Mutating a minibinder against a phosphotyrosine protein phosphatase

The surface this binder covers is mostly one target helix and its neighbouring loops, where aromatic and aliphatic side chains lie among charged ones. The target is a phosphotyrosine protein phosphatase I domain-containing protein from a Rhodospirillaceae bacterium, and the 84-residue minibinder meets it with two helices.

Target sequence: MGFMEQKALLVLFLSTGNAGRSLLAEALLNAKKSSLYRAHSAGTAPLESVPLETKALLEGAGFDTLKLHPKRWQDFYAANSLVPVDVIVTLSEEAKTLCPLDWPGNPVVTHWAVDDPLAATRADIREWKFLKCFSVLDARIEALSRERPARSWAELLLKLRDIGMVV

Starting binder: MEEEEDDDDDEDEEEDEEEREEKRRRLLEVKREINQLYEFFDDFVNRLDDGGGGDDDDDEFLELFPKKMRALVRERIKLRRELN

The predicted pose of the binder on its target:
């Protein structure tokens, strides 16, 4: 059986609040309806709900937000036998630091550095940072969705690292 | 004599391909405009973080550029979907 012939790989986008960066990435990838990738997202310190800024941004761009909600990374870690994670993409420095090295199933782990839009205190600057975050993730996920199936885990990791440099 | 000189099927196919080429050109233009806005507005935002700004021109700028960027990103997504 080929490396990617059976089913889509599960990509977990991991950030801090699971309210901006990682939710945007989840929505963007799932909207591709790729045969190669499916996405979930989680946070190291998830917020209680999806911020209005995130919903407005996605809905205004034509994305469905109904199934998006902040989630704990521990739930995916504990449920790996039922919902195996194949790839972890960390989007915040906190997520990169806190992501367990012993994740069950030894997923490929990479870091796509993205500025935290919630760090800005002024609402107008925060809106700009959300748009920048969204545009960068959109470009990276477009690049990922156009890739041919990887032939190995090592090749997949190299592709993901290269895509992480797209701005 | 009935006027059916034009073959609508051939005209529809040529119009579809011409429309797709226009969308491809517009997609490239949108990508360039997005990159130009990022380069410019990051410099502007960094100046505001240094404690500058606060006049009326800065406020209008902060209103207009995010609106322009939002429209461009939405158009990029729309064009990709239509060309796909």

All structures and outcomes here come from computation, with nothing measured in an assay. Each round mutates the parent, the best design so far, and is compared with it. Target residues are marked as such; all others are the binder's.

Q: What does p.Arg74Gln + p.Arg80Ala + p.Arg81Lys do in helix 2?

A: Predicted affinity is much lower. In the parent, Arg74 hydrogen-bonds to the backbone of target Gly60, Arg80 pairs with target Asp138, and Arg81 only grazes the surface. The mutant cannot be placed reliably, and no single mutation can be blamed.

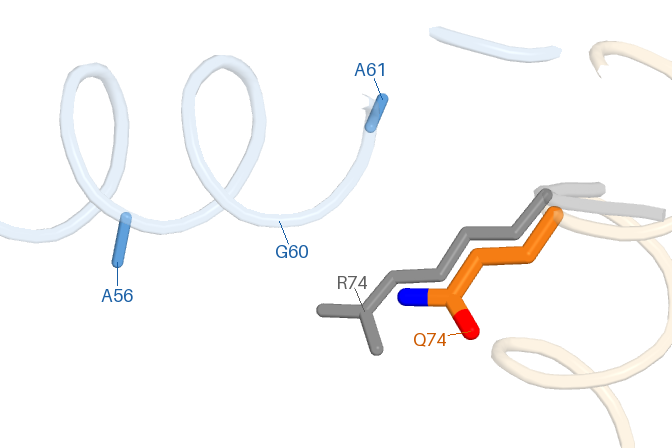
Mutation p.Arg74Gln near target Gly60 and Ala61, with the old side chain gray, the new one orange and target residues blue. Each close-up shows one of several predicted models, with close polar atoms joined by dashes; the text goes by what most predictions agree on, which may be fewer bonds.

Q: How does p.Phe41Arg fare in helix 1?

A: The mutant is predicted to bind much more weakly. Phe41 rests against target Trp128, and with arginine no dependable binding mode emerges. A charge probably suits this hydrophobic contact poorly.

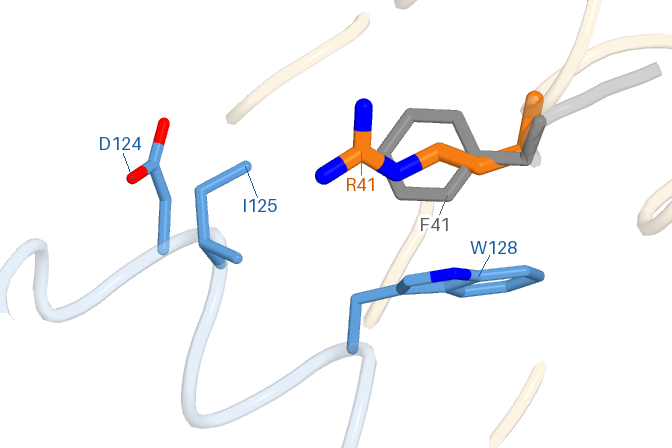
Mutation p.Phe41Arg beside target Asp124, Ile125 and Trp128.

Q: What about p.Tyr38Ala, one turn away?

A: Predicted affinity is higher, and this becomes the parent. Tyr38 lay against target Trp128, Lys132 and Ser135, making hydrogen bonds there too. Ala38 only brushes target Trp128, but Leu37 now packs against that ring. The bulky tyrosine may have kept the helix from settling.

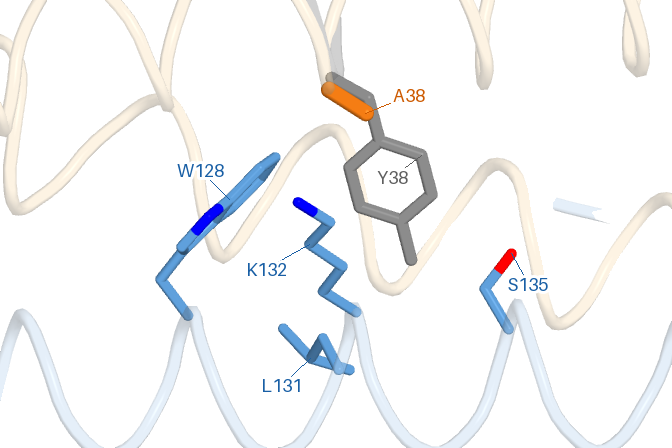
Mutation p.Tyr38Ala facing target Trp128, Leu131, Lys132 and Ser135.

Q: How does helix 2 take p.Val73Leu + p.Arg76Glu + p.Ile77Thr?

A: The set is predicted to be strongly deleterious. Val73 and Ile77 cover target Phe134 in the parent, while Arg76 bonds to target Ser135 and Asp138. The mutant's placement is uncertain, but an acid facing an aspartate and a polar threonine among aromatic rings are both plausible costs.

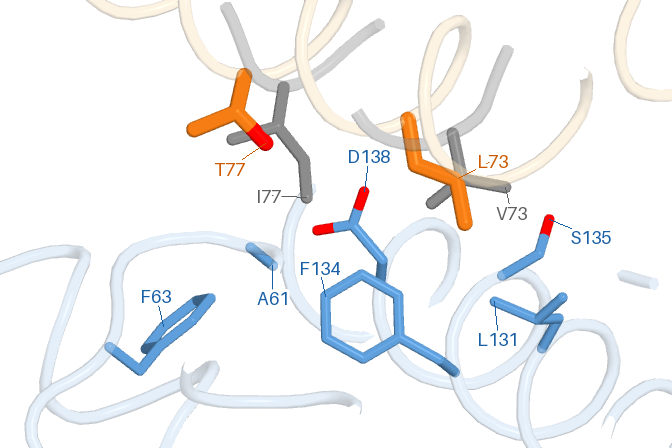
Mutations p.Val73Leu + p.Ile77Thr near target Phe63, Phe134, Ser135 and Asp138.

Q: What follows from p.Arg80Asn + p.Asn84Ala, near the C-terminus?

A: The design is predicted to bind more tightly, so both are kept. Arg80 paired with target Asp138 but also sat near the positive target Lys32. Asn80 still touches target Glu142 and hydrogen-bonds to target Arg146 in this model. Relief of repulsion may help, although position 84, without steady contacts, changes too.

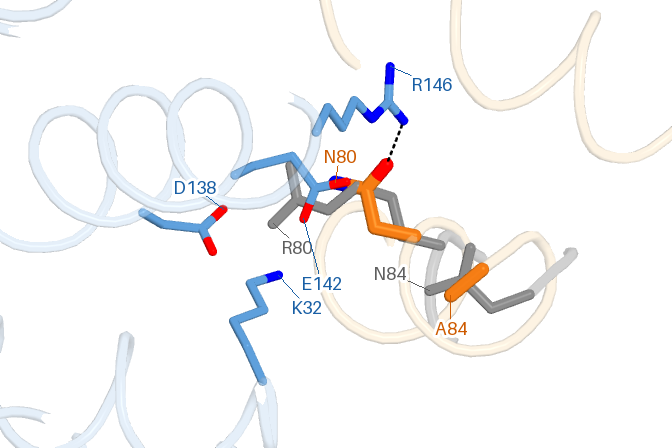
Mutations p.Arg80Asn + p.Asn84Ala with target Lys32, Asp138, Glu142 and Arg146.

Q: And p.Asp42Val + p.Asn80Tyr, one in each helix?

A: Predicted affinity is lower, and the parent stays. Val42 cannot keep aspartate's salt bridge to target Lys132 or its hydrogen bond to target Trp128. Tyr80 bonds to target Lys32 and Glu142, but the binder shifts, and Val45, Leu62 and Met69 lose packing contacts. Either mutation could be responsible.

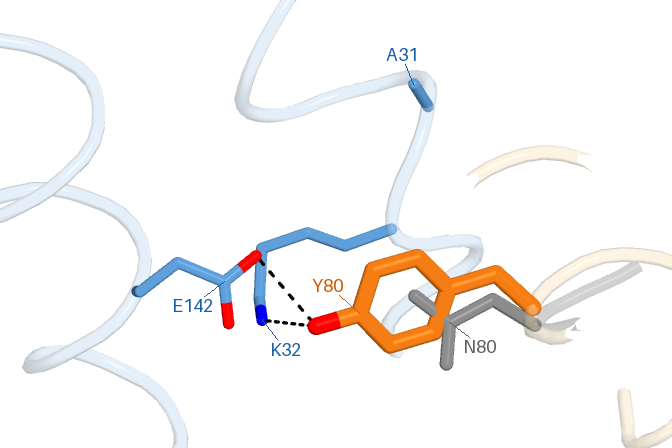
Mutation p.Asn80Tyr near target Lys32 and Glu142, with the old binder overlaid on the new pose.

Q: What happens with p.Phe41Leu + p.Val45Ala + p.Pro66Lys?

A: Together they are predicted to be beneficial, and all are carried forward. In helix 1, the smaller Leu41 and Ala45 still reach target Trp128 and Ile125, respectively. In helix 2, Pro66 merely touched target Glu127. Lys66 forms a salt bridge with it, bonds to the backbone of target Asp124 and lies along target Trp128. Asp42 and Asp59 also gain salt bridges. Removing proline may steady the helix, but the credit cannot be divided.

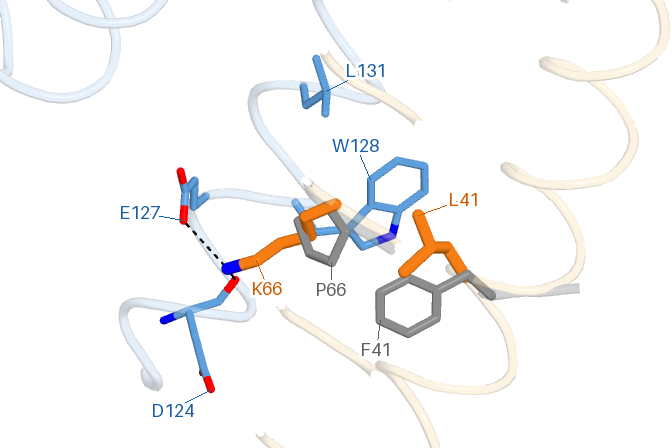
Mutations p.Phe41Leu + p.Pro66Lys around target Asp124, Glu127 and Trp128.

Q: Does p.Glu3Leu, in the N-terminal loop, matter?

A: It is predicted to be neutral and is not kept. Neither side chain holds a contact with the target.

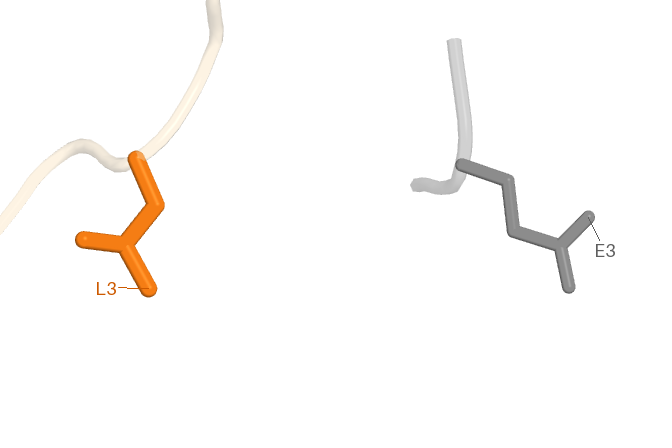
Mutation p.Glu3Leu, with the old binder overlaid on the new pose and no target residue near enough to draw.

Q: What comes of p.Asp59Leu + p.Phe65Tyr + p.Ile77Leu in helix 2?

A: Predicted affinity is about the same, so the parent stands. Leu59 gives up the salt bridge to target Arg122, suggesting that it is dispensable, and position 65 stays out of contact. Leu77, like isoleucine, sits against target Phe63, Phe134 and Asp138.

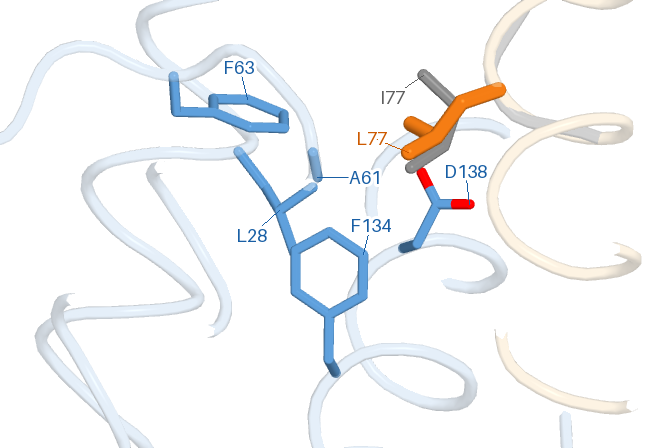
Mutation p.Ile77Leu among target Phe63, Phe134 and Asp138.

Q: How about p.Ile77Leu + p.Arg81His?

A: This pair is predicted to be neutral and is left behind. Leucine again preserves the packing at 77, while histidine loses only a glancing touch on target Phe63.

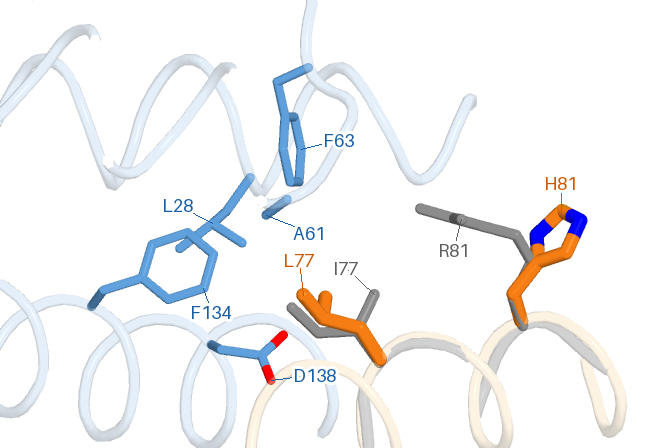
Mutations p.Ile77Leu + p.Arg81His near target Ala61, Phe63 and Phe134.

Q: What is the effect of p.Arg76Lys alone?

A: The binder is predicted to bind far more weakly. Lys76 keeps the salt bridge to target Asp138 and adds one to target Glu142, but loses the hydrogen bonds to the side chain and backbone of target Ser135. Packing by Val73, Ile77 and Asn80 also thins. Arginine's broad guanidinium group apparently supplies a bonding geometry that charge alone cannot replace.

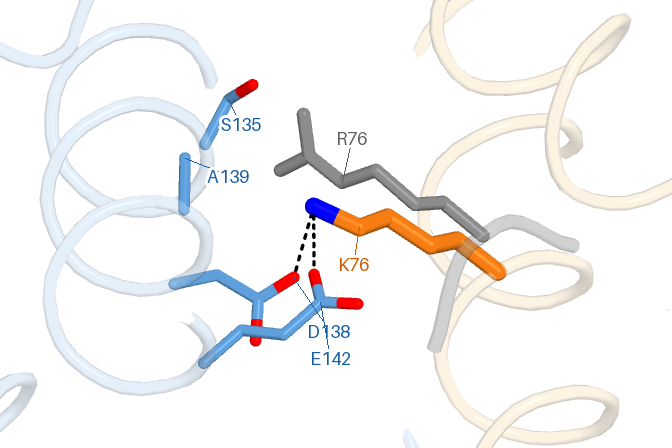
Mutation p.Arg76Lys opposite target Ser135, Asp138 and Glu142.

Q: Where does p.Glu60Ala + p.Arg74Lys + p.Ile77Leu lead?

A: Predicted affinity hardly moves, and the parent is retained. Position 60 has no lasting contact either way. Lys74 packs less than arginine but still bonds to the backbone of target Gly60, which may be enough. Leu77 keeps target Phe134 and Asp138, though here it loses target Phe63.

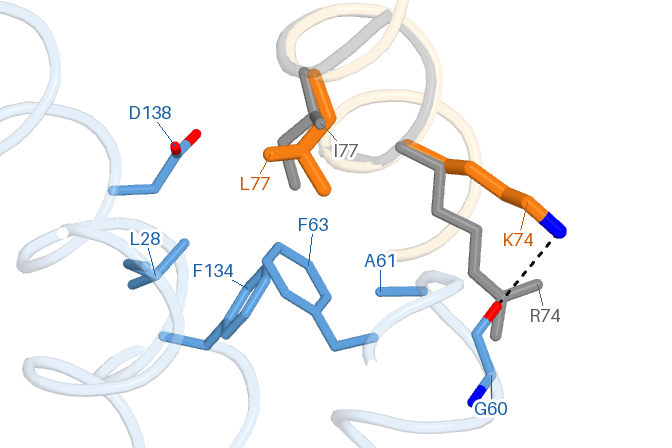
Mutations p.Arg74Lys + p.Ile77Leu beside target Gly60, Phe63 and Phe134.

Q: What does p.Asp59Pro + p.Lys66Arg + p.Asn80Ile do along helix 2?

A: Much weaker binding is predicted. The parent's residues contact target Arg122, Glu127 and Glu142, respectively, but the mutant complex is too uncertain to show what survives. Proline may disturb the helix, or isoleucine may dislike its polar surroundings; the contacts cannot say.

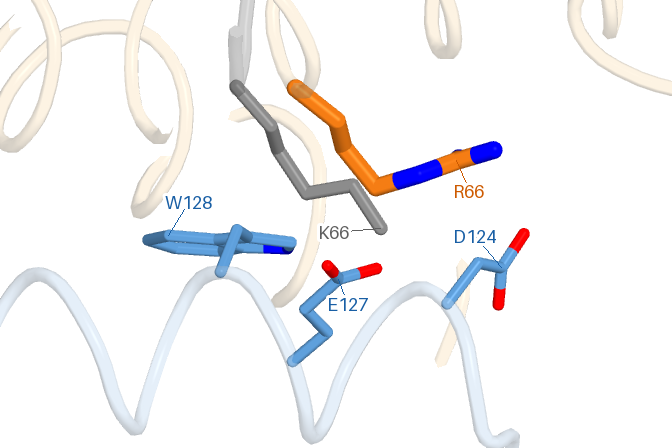
Mutation p.Lys66Arg near target Asp124, Glu127 and Trp128.

Q: How does p.Leu62Lys + p.Ala84Gly compare?

A: Its predicted affinity is far lower. Leu62 in helix 2 leans on target Asp124, whereas the terminal Ala84 scarcely reaches target Arg146. Lysine might seem a natural partner for that aspartate, yet no trustworthy pose results. Leucine's nonpolar bulk may matter more, though it is not tested alone.

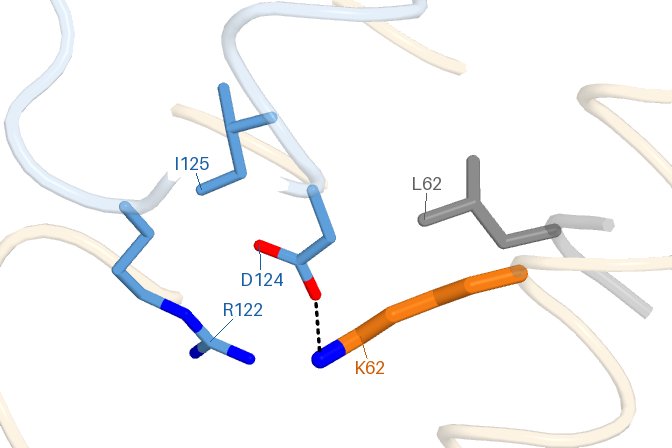
Mutation p.Leu62Lys by target Arg122, Asp124 and Ile125.

Q: What of p.Glu22Ala + p.Asp56Pro, in helices 1 and 2?

A: The prediction is neutral, and neither is adopted. Both positions lack steady target contacts before and after.

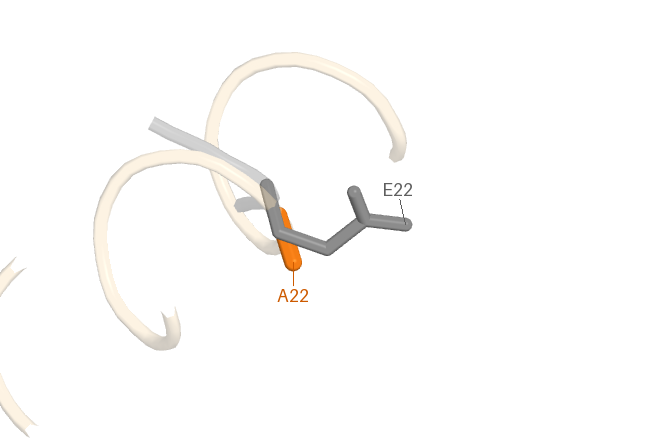
Mutation p.Glu22Ala, with no target residue close enough to show.

Q: What results from p.Glu63Ala + p.Lys66Ser + p.Arg76Val in helix 2?

A: The combination is predicted to be highly deleterious. Ala63 removes an acid from beside target Asp124 and Glu127. However, Ser66 loses the bonds to those same residues, and Val76 loses those to target Ser135 and Asp138. These losses probably outweigh any relief of repulsion.

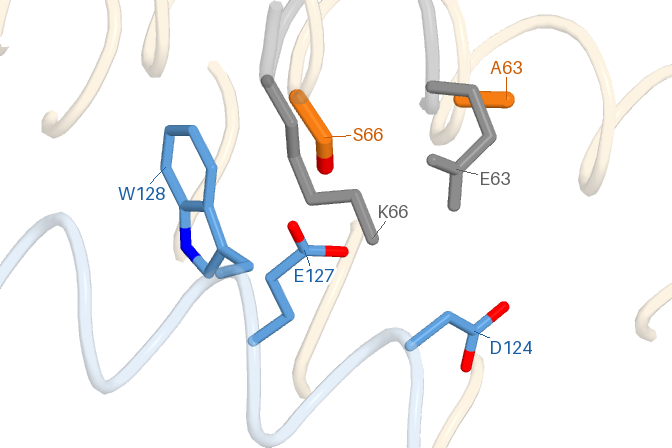
Mutations p.Glu63Ala + p.Lys66Ser facing target Asp124, Glu127 and Trp128.

Q: How does the interface respond to p.Ile77Phe?

A: Predicted affinity drops sharply. The ring keeps isoleucine's partners and adds target Leu28 and Ala61, while elsewhere some contacts form and Asp42 and Val73 lose packing. The contacts do not clearly explain the drop; perhaps the larger ring alters how the helices sit.

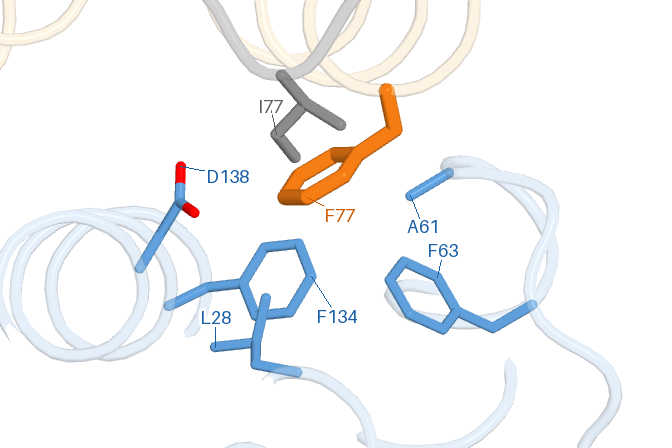
Mutation p.Ile77Phe among target Leu28, Ala61, Phe63 and Phe134.

Q: Does p.Asp8Glu in helix 1 change anything?

A: Predicted affinity is essentially unchanged, and the parent remains. The acid grows longer, but neither form engages the target.

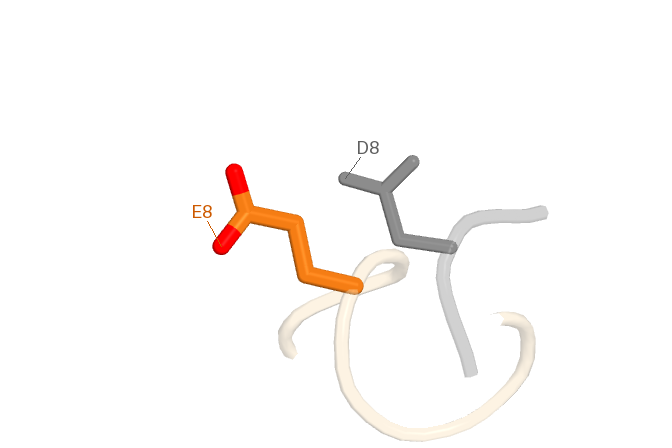
Mutation p.Asp8Glu, with no target residue within drawing range.

The best design carries p.Tyr38Ala + p.Phe41Leu + p.Val45Ala + p.Pro66Lys + p.Arg80Asn + p.Asn84Ala. It is predicted to bind far more tightly than the start, with a confidently modelled interface.

Final sequence: MEEEEDDDDDEDEEEDEEEREEKRRRLLEVKREINQLAEFLDDFANRLDDGGGGDDDDDEFLELFKKKMRALVRERIKLNRELA

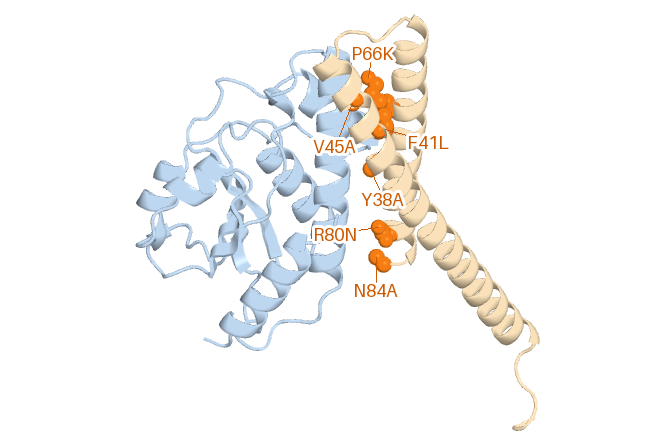
The final complex, with the target pale blue, the binder pale orange and side chains that differ from the start as orange spheres.

The predictions favor a binder that covers the target's hydrophobic residues with modest nonpolar side chains: Ala38, Leu41 and Met69 on target Trp128, Ala45 on target Ile125, and Val73 with isoleucine or leucine at 77 on target Phe134. Leu62 also appears worth keeping.

Around that core, they favor Arg76 for target Ser135 and Asp138, and arginine or lysine at 74 for the backbone of target Gly60. The best model also sets Lys66 and Arg70 against target Glu127, Asp42 against target Lys129 and Lys132, and a small polar Asn80 at the edge, though these are not tested singly.

The clearest things to avoid are tyrosine at 38, arginine at 41, lysine at 76 and phenylalanine at 77. The mutations tried far from the interface make little predicted difference.